The target was thiamine phosphate synthase from Sphingobacterium, an enzyme of vitamin B1 biosynthesis. Its site combined a loop bearing aromatic and charged residues with a neighboring hydrophobic patch on the strands.

Target sequence: MIVIISEQVVENEIETMRQLLQHDILLHIRRPFISPSEFESFTKELGTEYLDRLVVHQQHALAVKVGISRLHFNSSDRKNGLHLKYQETSTCSTSTHSIAEFNSLGAYWSYAFLSPIYPSISKQGYGLGNAVLKDLPQRTNHSCKLIALGGIHKDIIQEALDAGADDVAMLGSIWQAKDPVSYLESCLSKVEL

Starting design, a 63-residue minibinder: MLKKYPKDLKEIYLKFKELYEKYGYGKLTFEEFLEEFKKLRDPDYSKDEWTEIAKLIYSQLRI

Co-folded model of the target and the binder:
């Protein structure tokens, strides 16, 4: 199970993230245009005991310097080859937005997001024409784990897994919940191993 | 090539994230996005500089 942090600072987010990390999850740290000093403060506040479960989207060089070994490169980063200098030192993940793009990925990538799987629950009309759940049967790449992203909430996790996803990632449903930790726990209890 | 980014680049990103979602996520090409982005040009930046800012922002609109 993967949790992606909110792009905006959320009330009590550091303590909430620590509580989420008591469960066996990866936490994706994505805040576009975060400054180096903001990044360093964030990792310091979160605590060094969690570094091996953080996956960093921005500030890759600084992430490696502070001991984070999991890096994420979006589709643009991948196309520009930004991941190439980290091949020997880091575990890398990426993002895809069509099954054809996912199928084209090499075995270098530990996993990739495929999004949007479902329409967003927080946005009217968003994602309805681009939902890619129906394309999962066209998957030919099994050397990279497929992580379903976009519109994922507790009631559809099993449907995404049954359709052929290896795991799911959540963002909006977690951070819009009254209690994100209880919401994650309810999601984990619905998934049979 | 930009020598300096806007001081409020993160705020500009978040503003255009809302715009991107309004016009249908994944349906805007860079050229269509740029057409909307030009309407909000910061006069402290040339047209070419504003285009480079648009490329940076567009690259981050999807996870």
């Amino acid at each position: 199970m993967i949790v992606i942090i909110s792009e905006q600072v959320v009330e009590n987010e550091i303590e909430t993230m620590r509580q989420l990390l008591q469960h066996d999850i990866l936490l994706h740290i994505r805040r576009p245009f975060i400054s180096p000093s903001e990044f360093e403060s964030f990792t310091k506040e979160l605590g060094t005991e969690y570094l091996d479960r953080l996956v960093v989207h921005q500030q890759h060089a600084l992430a490696v310097k502070v001991g984070i070994s999991r890096l994420h490169f979006n589709s643009s980063d991948r196309k520009n080859g930004l991941h190439l200098k980290y091949q020997e030192t880091s575990t890398c993940s990426t993002s895809t937005h069509s099954i054809a793009e996912f199928n084209s990925l090499g075995a270098y990538w530990s996993y990739a997001f495929l999004s949007p799987i479902y329409p967003s629950i927080s946005k009217q009309g968003y994602g309805l024409g681009n939902a890619v759940l129906k394309d999962l049967p066209q998957r030919t790449n099994h050397s990279c784990k497929l992580i379903a992203l976009g519109g994922i909430h507790k009631d559809i996790i099993q449907e995404a897994l049954d359709a052929g996803a290896d795991d799911v990632a959540m963002l909006g449903s977690i951070w819009q919940a009254k209690d994100p930790v209880s919401y994650l726990e309810s999601c984990l209890s619905k998934v049979e191993l | 090539m930009l020598k300096k980014y806007p001081k409020d680049l993160k705020e500009i990103y978040l503003k255009f994230k809302e715009l991107y979602e309004k016009y249908g996520y994944g349906k805007l090409t860079f050229e269509e996005f740029l057409e909307e982005f030009k309407k909000l040009r910061d006069p402290d930046y040339s047209k070419d500089e504003w285009t480079e800012i648009a490329k940076l922002i567009y690259s981050q609109l999807r996870i």

All structures and outcomes described here were computed, and none was measured in an experiment.

In the starting model, binder residues L9 and Y13 of helix 1 and L56, I57 and Q60 of helix 3 surrounded the target's F33. Binder K10 and K17 formed salt bridges with target E38 and E7, respectively, and the terminal I63 rested against target I4, R30, F113 and L149.

## Variant 1

Y13F+E21F+Y25H+K27A scored below the starting design. Without its hydroxyl, residue 13 still lay against target P32 and F33 but lost its hydrogen bond to E7. Binder F21 reached target Q124 and G125, while loop residue 25 left Y126. The missing hydrogen bond was a plausible cost, although it was not tested alone.

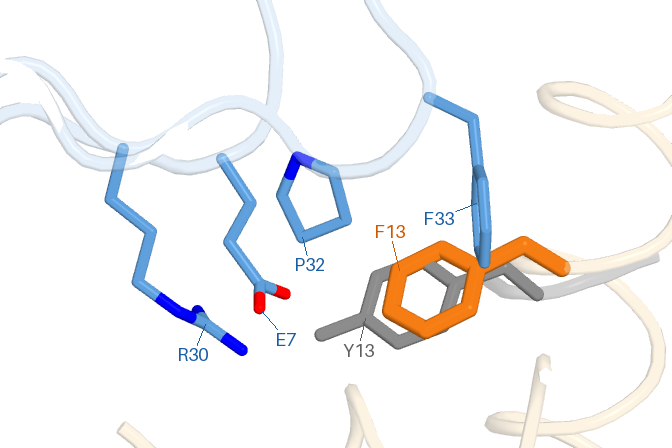
Y13F beside target E7, R30, P32 and F33, with the old side chain gray, the new one orange and target residues blue. Dashes in these pictures mark polar contacts in a single prediction; some don't hold up in repeat predictions, and the text doesn't count them.

## Variant 2

K10R+K17L outperformed the starting design in silico and became the best design so far. In helix 1, R10 exchanged the salt bridge to target E38 for hydrogen bonds to the backbone of E7 and P32, and packed against F33 and the like-charged R31. Arginine's several donors may have suited this backbone. L17 kept only packing contact with target E7, giving up a salt bridge but removing a positive charge near R30.

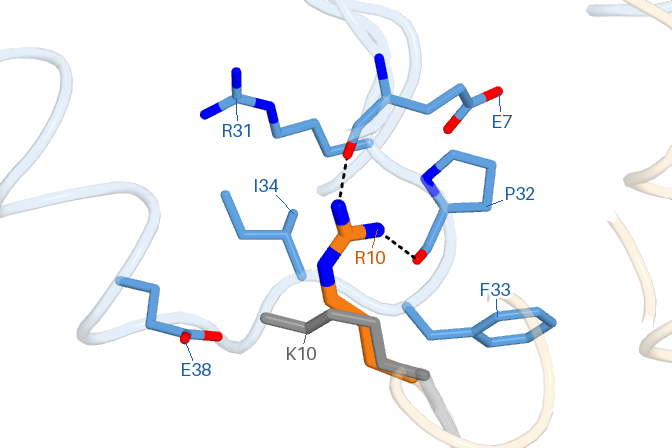
K10R among target E7, R31, P32, F33 and E38.

## Variant 3

With K3E+P6Y+L17K+Q60E, predicted affinity rose, and all four mutations were carried forward. Two helix 1 positions joined the interface: E3 hydrogen-bonded to target S35 and S37, and Y6 lay along F33 through P36. K17 regained its salt bridge to target E7. In helix 3, E60 kept glutamine's contacts and added a salt bridge to target R30. Any of these gains could have contributed.

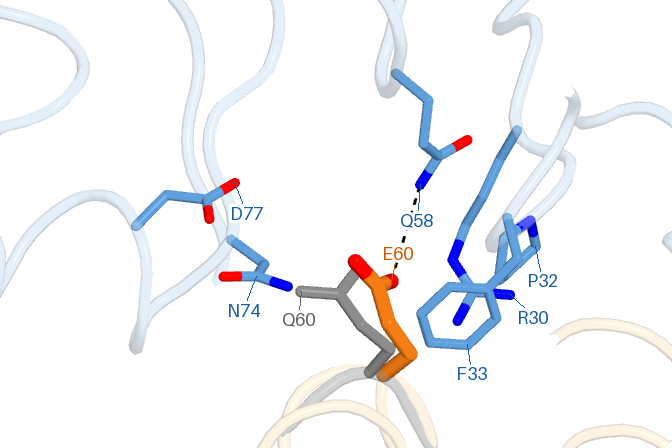
Q60E beside target R30, P32, F33 and Q58.

## Variant 4

E3D+Y25F+E60K+R62V scored far below the best design so far, and the binder shifted. The shorter D3 no longer reached the target serines. K60 lost the salt bridge to target R30 and the hydrogen bond to Q58, consistent with a positive charge being ill suited beside an arginine. V62 traded target H97 for a backbone hydrogen bond to N74, and residue 25 had no lasting contact before or after.

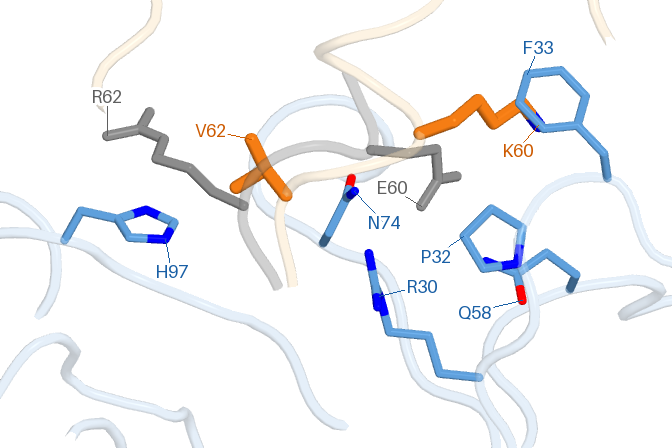
E60K and R62V near target R30, Q58, N74 and H97.

## Variant 5

The calculation strongly disfavored E3N+Y6F+E60F. The binder again moved, with positions 3 and 6 both leaving the target. F60 still touched target P32 and F33 but made none of glutamate's polar bonds to R30 and Q58. New contacts from binder loop residues K27 and L28 evidently did not compensate.

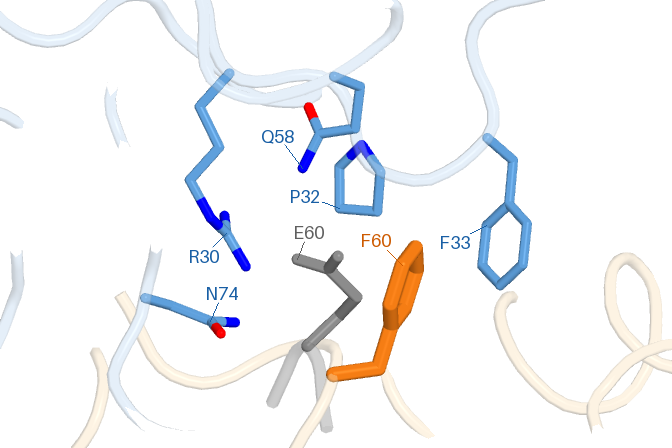
E60F beside target R30, P32, F33 and Q58.

## Variant 6

R10F+G24Q+I63R was expected to be a much weaker binder, and it could not be placed reliably on the target. Phenylalanine lacks the donors that R10 had offered the target backbone, and R63 put a charge where isoleucine had met a largely hydrophobic patch. Either seemed a likelier cause than the change at loop residue 24, which had made no stable contact.

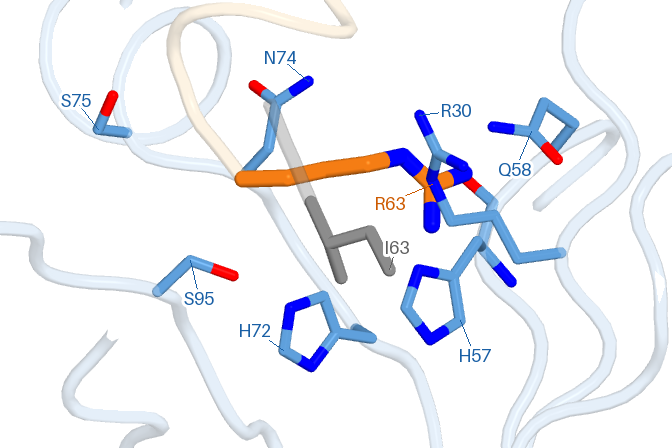
I63R, overlaid on the earlier design's pose, near target R30, H57, N74 and S95.

## Variant 7

Predicted affinity fell with Y23T+K27T+S59Y. In helix 3, Y59 leaned on target S76 but lost the backbone hydrogen bond that serine had made to N74, perhaps because the ring needed more room. T27 gained contact with target N130, and position 23 remained outside the interface.

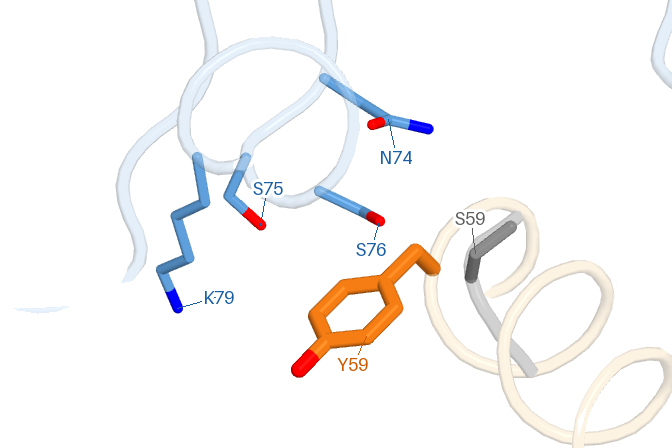
S59Y beside target N74, S75, S76 and K79.

## Variant 8

L14K+K17H underperformed by a wide margin in silico, leaving the binding geometry uncertain. Both mutations altered helix 1, where L14 had packed against target Q8 and K17 had paired with E7. Variant 2 had tolerated the loss of that salt bridge, so the new charge at 14, or histidine in particular at 17, was the more likely problem.

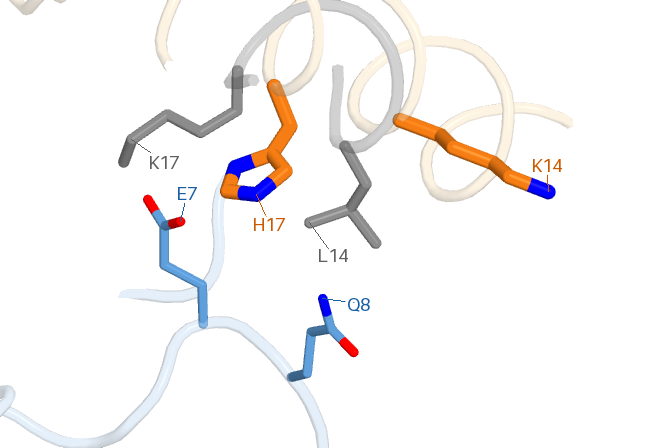
K17H and L14K, overlaid on the earlier design's pose, beside target E7 and Q8.

## Variant 9

Y13W+E60A+I63S caused a large drop in predicted affinity. W13 preserved tyrosine's packing but not its hydrogen bonds to target E7 and R30, and A60 retained only contact with F33. The small, polar S63 hydrogen-bonded to target R30 but abandoned I4, F113 and L149. Because all three positions lost contacts, their separate costs were unknown.

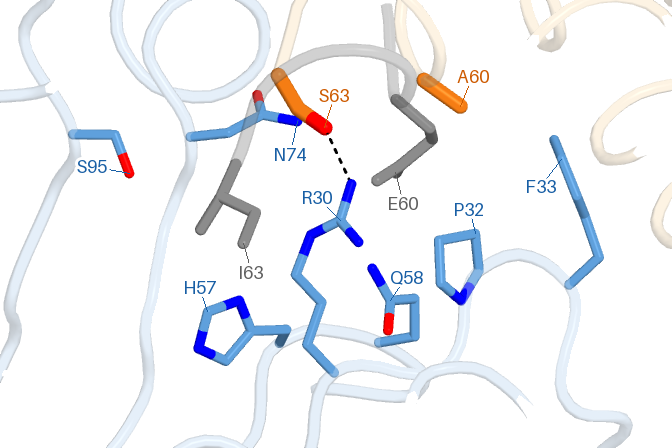
I63S and E60A near target R30, F33, Q58, N74 and S95.

## Variant 10

Y6P+K17D+Y25L+K27N scored far below the best design so far and gave no trustworthy model of the complex. Proline removed the ring that had covered target F33 through P36, and D17 would probably have repelled target E7. Loop residues 25 and 27 had held no stable contacts to lose.

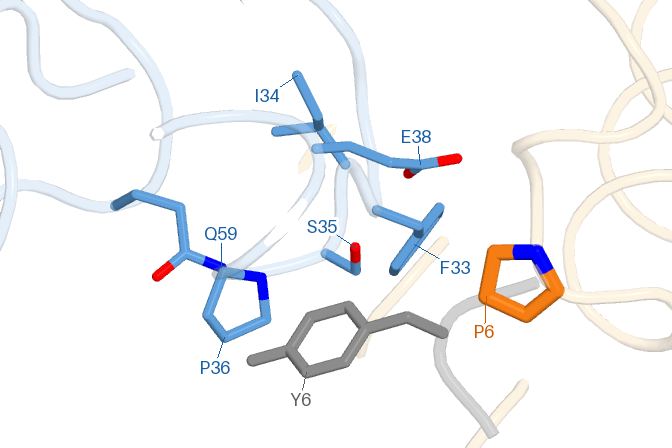
Y6P, overlaid on the earlier design's pose, beside target F33, I34, S35 and P36.

## Variant 11

Y25E+E35K+E60Q scored about level with the best design so far and was not kept. Q60 lost the salt bridge to target R30 but preserved the backbone hydrogen bond to it, the bond to Q58 and the packing. Binder Y13 also lost its bond to R30. E25 only grazed the target, and K35 in helix 2 stayed clear. Shape and hydrogen bonding at position 60 therefore seemed more important than negative charge.

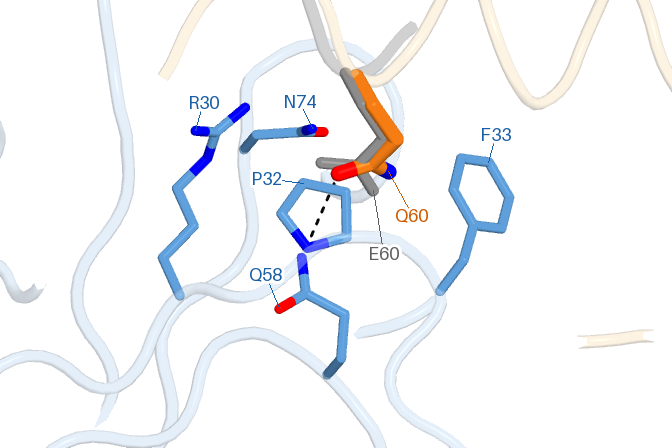
E60Q beside target R30, P32, F33 and Q58.

## Variant 12

E3L+Y6V+K22Q+Y25T was heavily disfavored by the calculation, and no dependable placement emerged. Leucine could not reproduce E3's side-chain hydrogen bonds to target S35 and S37, and valine offered much less surface than Y6. Since positions 22 and 25 had been out of contact, the loss probably arose at the start of helix 1.

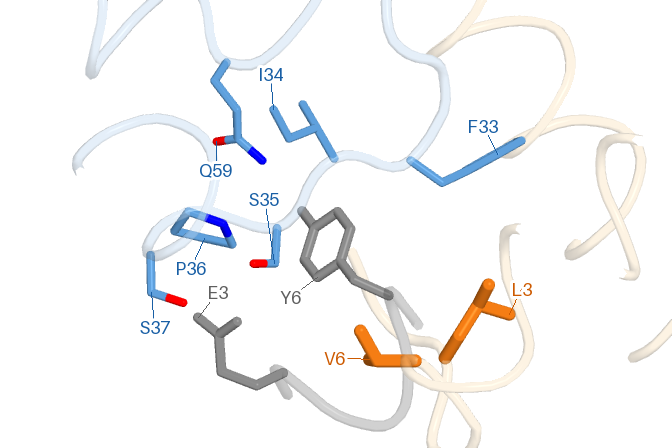
Y6V and E3L, overlaid on the earlier design's pose, near target F33, S35, P36 and S37.

## Variant 13

Predicted affinity fell steeply with R10L+Y13E, and the binder's position was unresolved. L10 had no side-chain donors for the target backbone. E13 replaced a ring that had lain on target P32 and F33 with a negative charge near E7, a likely mismatch in both shape and charge.

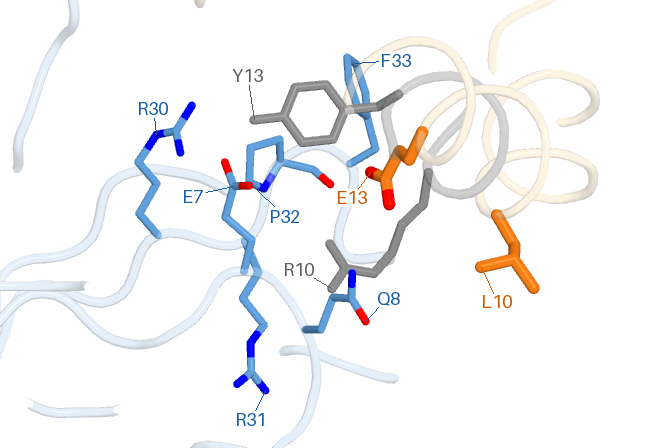
Y13E and R10L, overlaid on the earlier design's pose, near target E7, R30, P32 and F33.

## Variant 14

Y5E+K27N+I57V was favored by the calculation and became the best design so far. Loop residue N27 gained contact with target N130, the smaller V57 in helix 3 only brushed F33, and position 5 stayed off the interface. Binder R10 now hydrogen-bonded to the backbone of target F33 and paired with E38. These changes did not clearly explain the gain.

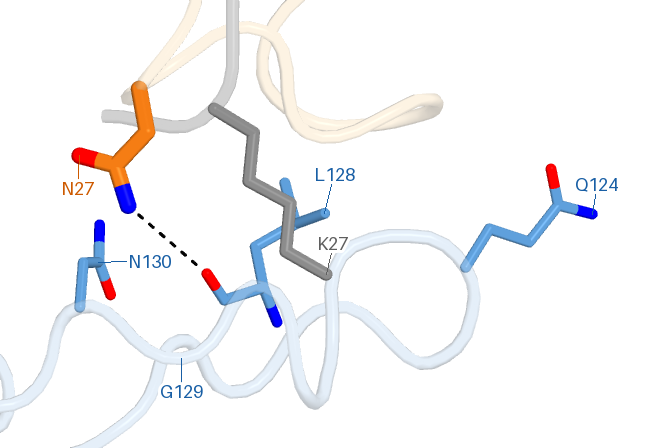
K27N near target Q124, L128, G129 and N130.

## Variant 15

Y6W+R62Q left predicted affinity essentially unchanged and was not carried forward. W6 covered target F33, S35 and P36, though it lost tyrosine's contact with I34 and hydrogen bond to Q59. Q62 rested on target H97 as arginine had, while binder R10 swung from E38 back toward E7. Position 6 apparently accepted another large ring, and position 62 seemed not to need a charge.

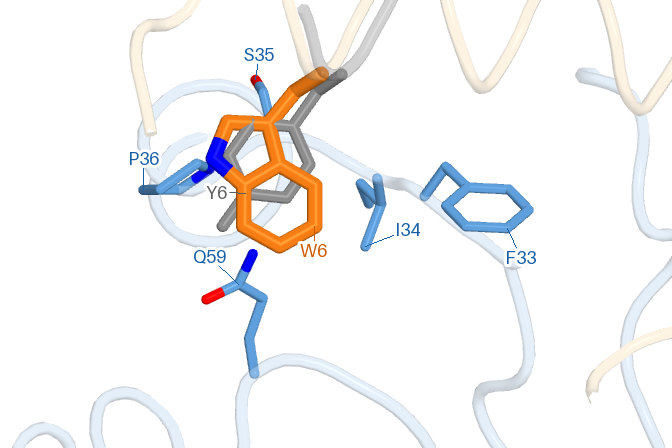
Y6W beside target F33, I34, S35, P36 and Q59.

## Variant 16

Y13L+Y23S+V57I+I63Q greatly underperformed in silico, with no reliable bound arrangement. Leucine lacked Y13's ring and hydroxyl, and glutamine was a polar substitute for I63 against the target's hydrophobic strands. These were the likelier causes, since V57I restored an earlier residue and Y23 had made no lasting contact.

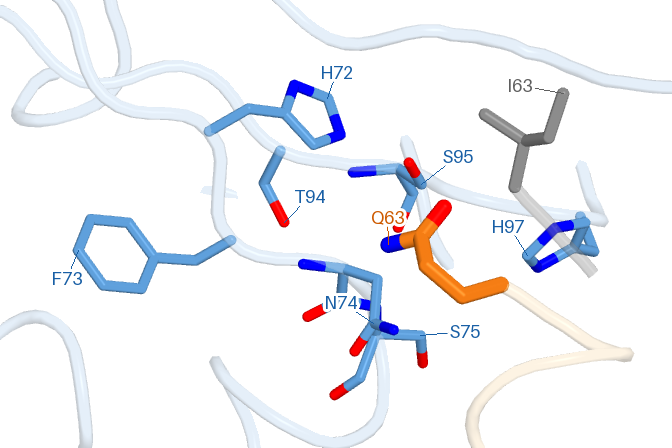
I63Q, overlaid on the earlier design's pose, near target H72, N74, S95 and H97.

## Variant 17

R10N+T51I+E60Q was expected to bind far more weakly than the best design so far. The short, neutral N10 hydrogen-bonded to the backbone of target P32 but lost arginine's bonds to F33 and E38, and binder E3 lost its bonds to the serines. Q60 gave up the salt bridge to target R30, and I51 in helix 3 made no stable contact. As variant 11 had tolerated E60Q, R10N was the leading suspect.

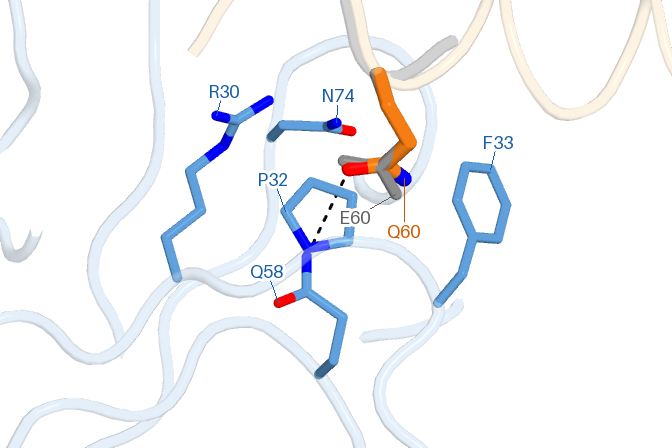
E60Q near target R30, P32, F33, Q58 and N74.

## The final design

Variant 14 was the best overall. It carried K3E+Y5E+P6Y+K10R+K27N+I57V+Q60E, scored far above the starting design and had a confidently predicted interface.

Final sequence: MLEKEYKDLREIYLKFKELYEKYGYGNLTFEEFLEEFKKLRDPDYSKDEWTEIAKLVYSELRI

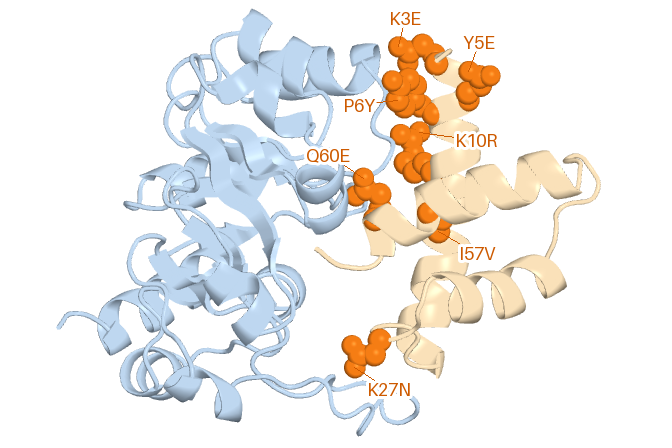
The final complex, with the target pale blue, the binder pale orange and side chains that differ from the start shown as orange spheres.

The predictions favored a binder that enclosed target F33 and formed polar bonds around it, although the role of each position was inferred from combined mutations. In helix 1, they favored glutamate at 3 for target S35 and S37, tyrosine or tryptophan at 6 along the F33 loop, arginine at 10 for that loop's backbone and E38, and tyrosine at 13 to pack while bonding to E7 and R30. Leucine at 14 suited target Q8, and either lysine or leucine served at 17. Toward the C terminus, they favored serine at 59 near target N74, glutamate or glutamine at 60 for R30 and Q58, and isoleucine at 63 against I4, F113 and L149.

The calculation disfavored variants that shortened the side chains at 3, 6 or 10, replaced Y13, put lysine at 14 or aspartate at 17, placed a bulky ring at 59, made position 60 positive or nonpolar, or made position 63 polar or charged.